Target, a TIGR03067 domain-containing protein from Mycobacteriales: MTDEPDVQQAPDVNDPPSETVDELADGMRGRWVVASQGSTHLWDLDALTYTRRPGPASASGAFDYDGIAHRITRVTRWPRVGDQSLVWFDDPASPFDTEQFRRSSVIVSITRAPEVADGEPGDGSEVGDAG

Starting nanobody: QVQLVETGGGLVQAGGSLRLSCAASGRTLRVLLMAWFRQAPGTEREFVALINDDGFTYYADSVKGRFVISRDNDKNMAYLQMNSLKSEDTAIYYCGAILGKDSEYEFGERNLDYWGQGTQVTVSS

The site centred on the target's Q100 to R103 strand. Around it lay a hydrophobic patch (T76, L86, W88), several arginines (R52, R74, R77) and a loop running from S58 to Y65. The nanobody, numbered sequentially along its chain, engaged it mainly through CDR2 and CDR3. All structures and binding outcomes here were computed; none was measured. Each trial was built on the reference, the best design up to that point.

## Trial 1

D53->E was predicted to bind far worse. In CDR2, the binder's D53 had formed a salt bridge with target R103, whereas the glutamate found no lasting partner. The binder's S103 also lost its backbone hydrogen bond to that arginine. Since the charge was unchanged, side-chain length probably mattered.

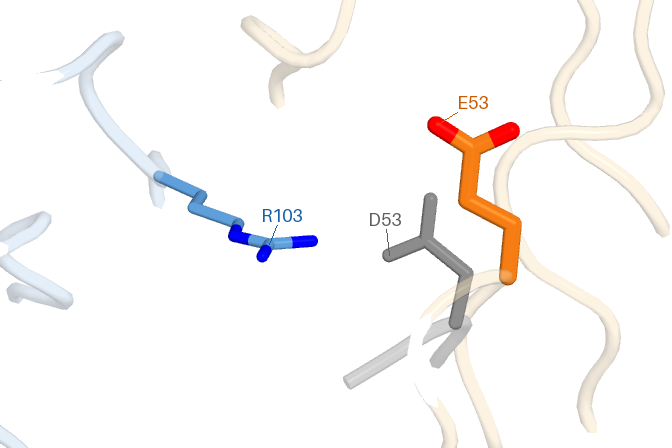
D53->E beside target R103, with the old side chain gray, the new one orange and target residues blue. The close-ups each come from a single predicted structure, whose polar contacts are dashed; the text counts only contacts that most of the models share.

## Trial 2

E109->D ranked about level with the reference and was not kept. The CDR3 glutamate had made no steady contact. The aspartate sat near the like charge of target D91, and the binder's S103 gained a backbone hydrogen bond to target Q84, with no evident net effect.

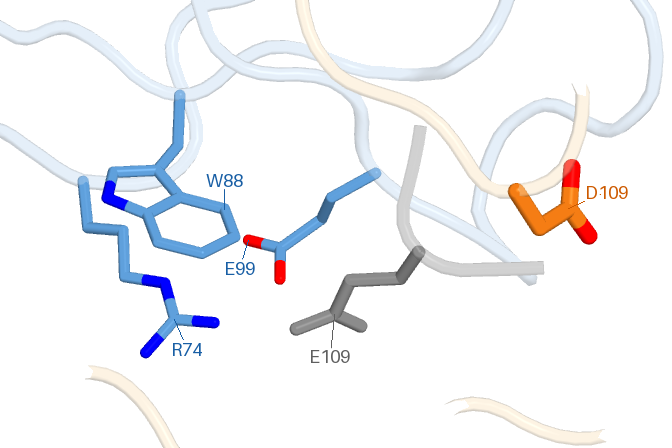
E109->D with target R74, W88 and E99.

## Trial 3

L50->I/E104->D/F107->W underperformed badly in silico, and no reliable pose emerged. The binder's L50 and F107 had both rested against target F101, while its E104 had reached target S39 and R52 through a hydrogen bond and a salt bridge. A shorter acid might fall short, and reshaped hydrophobic residues might crowd F101, but the effects could not be separated.

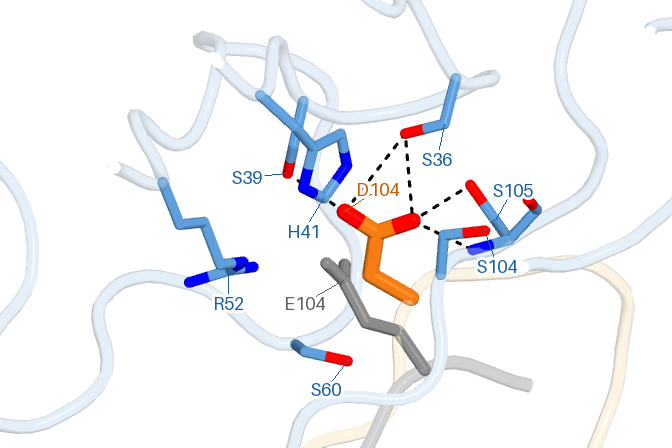
E104->D among target S39, R52, S60 and S104.

## Trial 4

E106->L left predicted binding essentially unchanged and was not adopted. The CDR3 glutamate had lain against target F63 and R102, forming a salt bridge with the latter. Leucine instead packed against target F89, Q100 and R102, so nonpolar contact may have compensated for the lost charge pair.

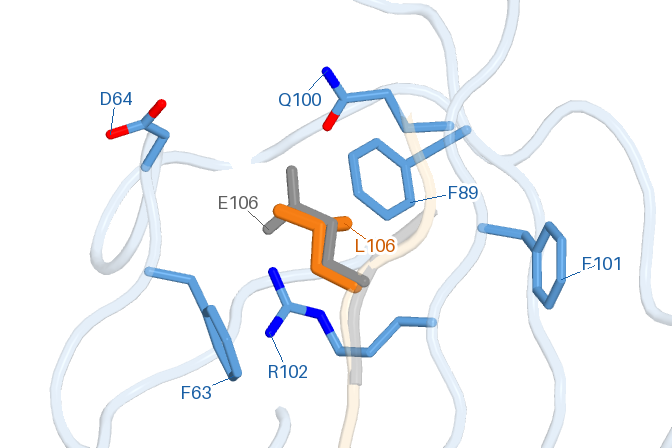
E106->L with target F63, F89, Q100 and R102.

## Trial 5

With Y105->W/F107->L/E109->L, the modelled interface deteriorated. The binder's Y105 and F107 had paired their backbones with target R103 and F101, respectively. In the shifted pose, L107 took over the pairing with R103, L109 packed on F101, and W105 moved to target A59. The binder's D102 lost its hold on target S60. CDR3 appeared to have slipped along the strand, and new hydrogen bonds to target S36, S39 and V106 apparently did not make up for it.

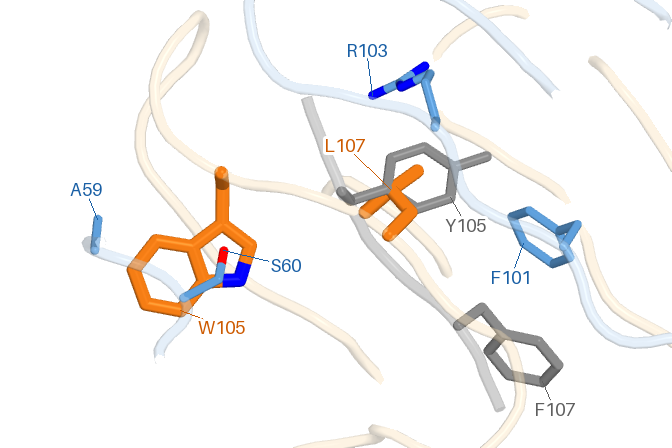
Y105->W/F107->L with target A59, S60, F101 and R103, the old binder laid onto the new pose.

## Trial 6

Y58->K/E109->R/R110->G was a poorer predicted binder. In CDR2, Y58 had hydrogen-bonded to target R74 and packed against both it and W88. Lysine still touched W88 but put a positive charge beside R74, a plausible penalty. In CDR3, R109 gained a hydrogen bond to target S94, and position 110 had no stable contact before or after.

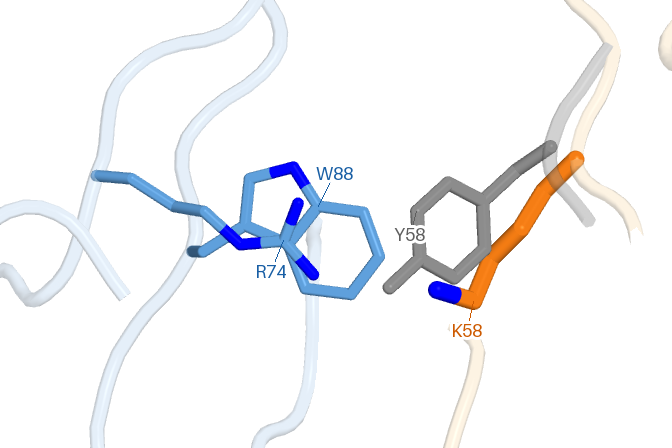
Y58->K beside target R74 and W88.

## Trial 7

S103->K/F107->Y/R110->I ranked far worse, and the complex could not be modelled with confidence. The binder's S103 had hydrogen-bonded to target Q84 and R103, so a lysine there may have been repelled by the arginine. Binder F107 had lain on target F101, and R110 had lacked a steady partner. This trial could not apportion the loss.

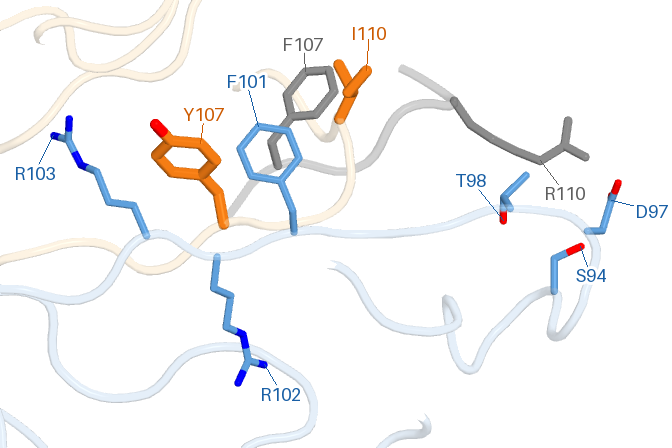
F107->Y/R110->I with target S94, D97, T98 and F101, the variant laid onto the reference pose.

## Trial 8

Predicted binding fell steeply with N52->Q/D53->W/F107->S, which gave no dependable pose. The binder's N52 had only grazed target R77, L86 and R103. The other mutations removed the acid paired with R103 and the ring covering F101, and either loss could have been costly.

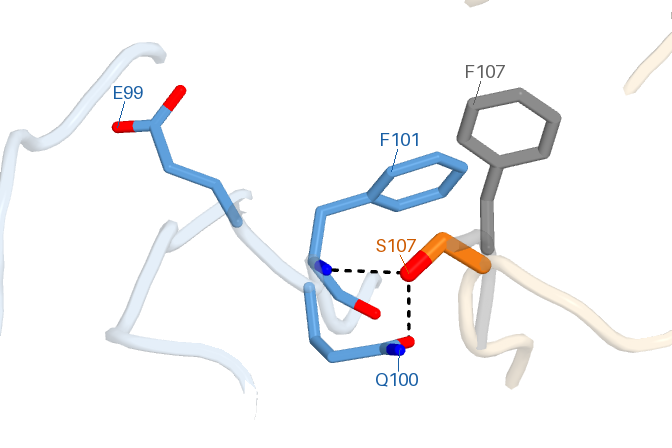
F107->S with target E99, Q100 and F101.

## Trial 9

D54->S was predicted to bind much worse, leaving no credible pose. The CDR2 aspartate had formed salt bridges with target R77 and R103. Serine is small and polar but neutral, so this single mutation suggested that the negative charge helped anchor the loop.

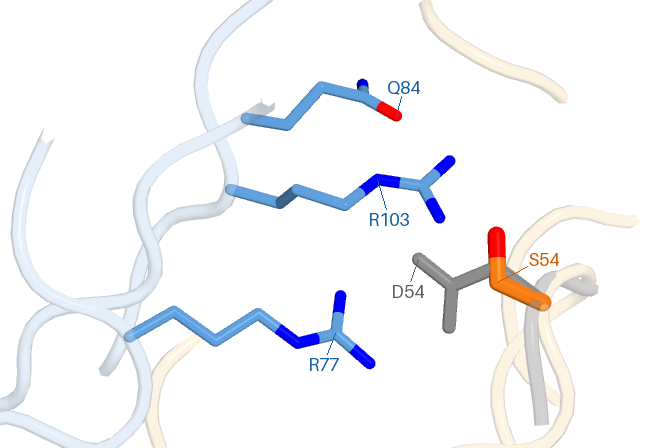
D54->S with target R77, Q84 and R103, the variant laid onto the reference pose.

## Trial 10

N52->W/D54->W/E104->W was a far poorer predicted binder, with no trustworthy placement. Tryptophans displaced the lightly engaged N52 and the acids that had paired with target R77, R103 and R52. Both lost charge and added bulk were likely liabilities on this polar surface.

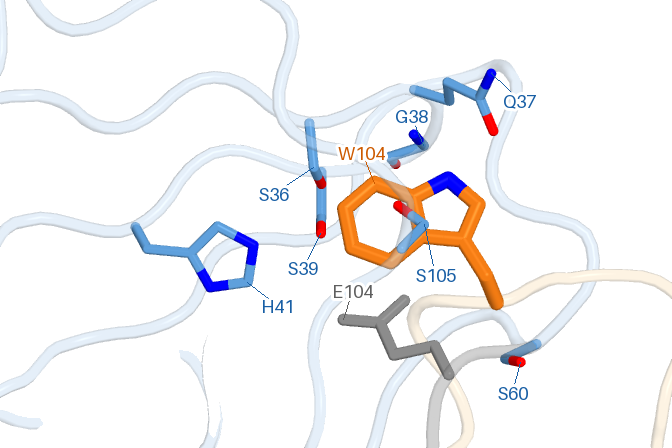
E104->W near target S36, S39, H41 and S60, the variant laid onto the reference pose.

## Trial 11

D53->F/S103->L/R110->S ranked far below the reference, and its pose was uncertain. The binder's D53 and S103 had both made polar contacts with target R103, and hydrophobic side chains probably suited that charged neighbourhood poorly. The part played by the uncontacted binder position 110 was unclear.

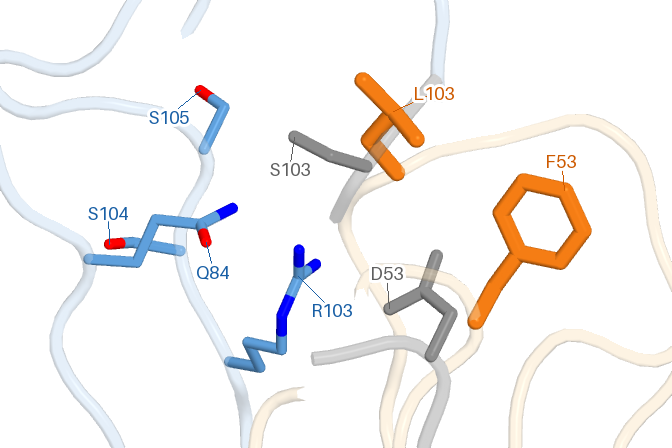
D53->F/S103->L with target Q84, R103, S104 and S105.

## Trial 12

Y58->T underperformed in silico. Threonine kept a hydroxyl but lost the tyrosine's contacts with target R74 and W88, presumably for lack of reach. The binder's S103 gained a backbone hydrogen bond to target Q84, which did not rescue it. Together with trial 6, this argued for an aromatic ring at binder position 58.

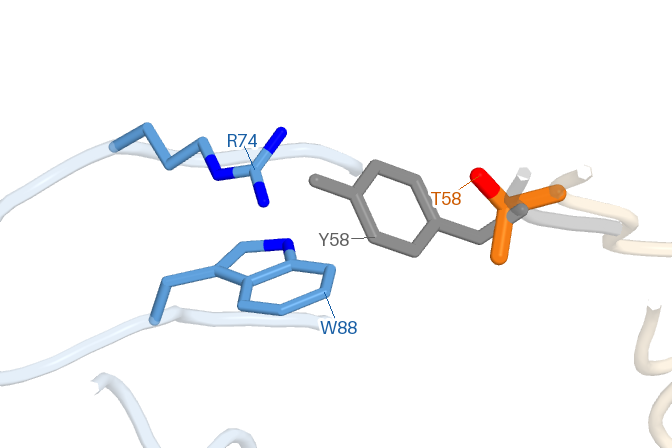
Y58->T beside target R74 and W88.

## Trial 13

D102->L/E104->R/Y105->W was predicted to bind far worse and yielded no convincing pose. The binder's D102 had hydrogen-bonded to target A59 and S60, which a leucine side chain cannot do. Arginine replaced the acid that had paired with target R52, and tryptophan enlarged the ring lying on F101 and R103. Any of these might have unseated CDR3.

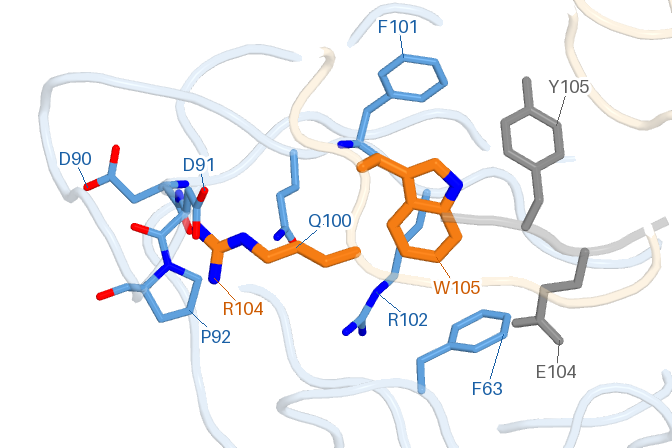
E104->R/Y105->W with target F63, D91, F101 and R102, the variant laid onto the reference pose.

## Trial 14

S103->D/Y105->F/E106->Q outperformed the reference in silico and replaced it. The binder's D103 gave up serine's hydrogen bond to target Q84 but kept the backbone bond to R103, where its charge may have been welcome. F105 preserved the tyrosine's packing and backbone pairing, suggesting that the hydroxyl was dispensable.

The binder's Q106 exchanged the salt bridge with target R102 for a hydrogen bond and added another to the backbone of target D64. An amide can donate as well as accept hydrogen bonds, which may suit a spot between an arginine and an acid. Elsewhere, binder E104 gained contacts with target S58 and S60, and N111 with D64. No mutation could be credited individually.

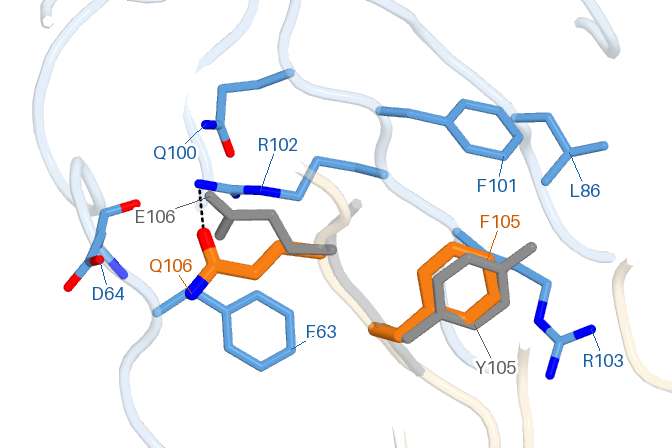
Y105->F/E106->Q with target F63, D64, F101, R102 and R103.

## Trial 15

With F107->Y, the modelled interface improved, and the variant became the reference. Tyrosine kept the same packing and backbone hydrogen bond with target F101. The binder's Q106 gained a hydrogen bond to target Q100, while N111 lost its bond to D64. The added hydroxyl had no clear partner, so the contacts did not fully explain the gain. The result cast suspicion on the other mutations of trial 7, although the background had differed.

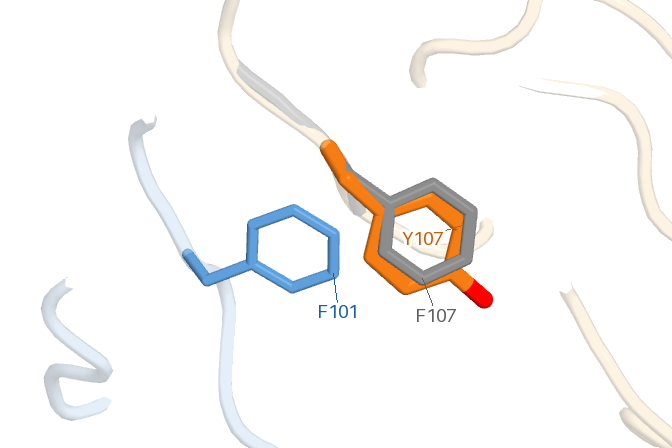
F107->Y against target F101.

## Trial 16

L33->M/F56->E/F105->K ranked much worse, and the pose moved. The binder's F56 had covered target T76, L86 and W88, whereas glutamate made no lasting contact. K105 kept the backbone pairing with target R103 but lost the ring's packing. In CDR1, L33 had just brushed target F101, and M33 lay on L86 instead.

The binder's D53 and D54 lost their salt bridges to target R103 and R77, respectively, and L50 left F101. Binder R30 paired with target D83 but also approached the like charge of R77. Replacing aromatic rings with charges probably loosened the hydrophobic centre of the interface.

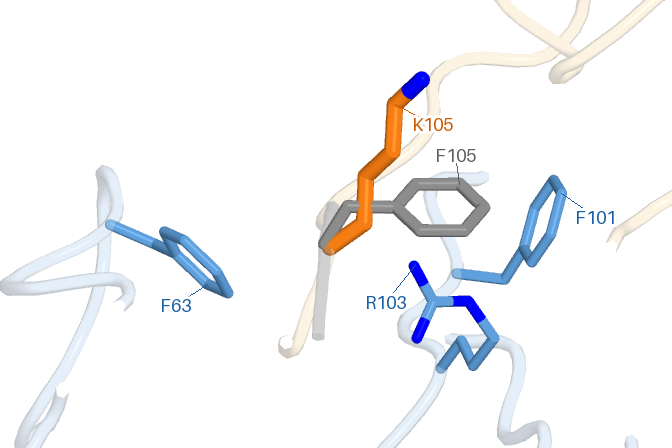
F105->K with target F63, F101 and R103.

## Trial 17

D53->R/D54->L/N111->D was a much poorer predicted binder and could not be placed reliably. Both CDR2 acids were removed, and a positive charge was introduced where the binder had faced target R103. The binder's N111 had hydrogen-bonded to target Q100. The CDR2 changes seemed sufficient explanation, given trials 1 and 9.

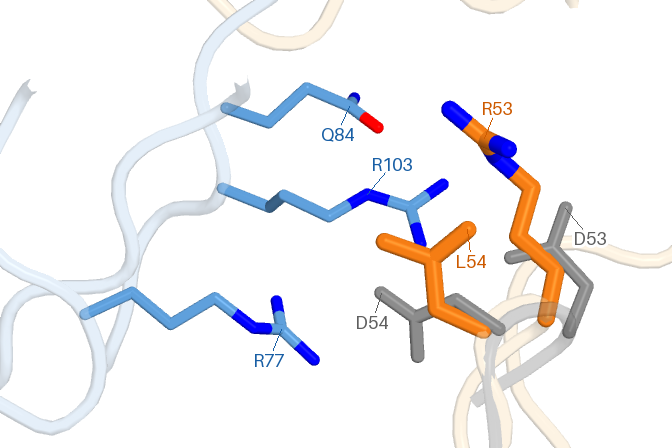
D53->R/D54->L with target R77, Q84 and R103, the variant laid onto the reference pose.

## The final design and the site's preferences

The best design came from trial 15 and carried S103->D/Y105->F/E106->Q/F107->Y. It was predicted to bind far better than the starting nanobody, with a confidently modelled interface. Its R110 formed a salt bridge with target D91, while its R30 sat near the like charge of target R103.

Final nanobody: QVQLVETGGGLVQAGGSLRLSCAASGRTLRVLLMAWFRQAPGTEREFVALINDDGFTYYADSVKGRFVISRDNDKNMAYLQMNSLKSEDTAIYYCGAILGKDDEFQYGERNLDYWGQGTQVTVSS

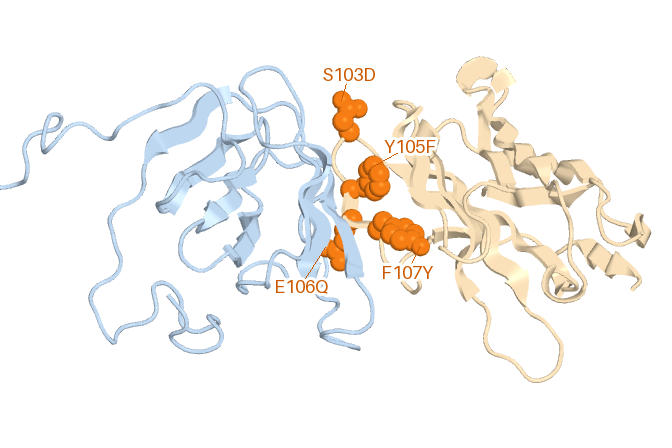
The final complex, with the target pale blue, the binder pale orange and side chains that differ from the start shown as orange spheres.

In CDR2, the predictions favored aspartates at 53 and 54, facing target R103 and R77, and tyrosine at 58, against R74 and W88. Single mutations supported each of these. Grouped mutations gave weaker support for keeping the binder's L50 on target F101 and its F56 on the hydrophobic patch.

In CDR3, the predictions favored phenylalanine at 105 and tyrosine at 107, with their rings over target F101 and their backbones paired with the strand. The best design surrounded these with D102 at the target's A59 and S60, D103 near R103, E104 reaching S39 and R52, and a neutral Q106 between R102 and D64. Binder position 106 also tolerated leucine, and 109 tolerated aspartate.

The predictions disfavored lengthening D53, neutralizing D54 or shrinking Y58. Less directly, they argued against positive charges facing the target's arginines, charged replacements for the interface rings, and tryptophan at the binder positions where it was tried.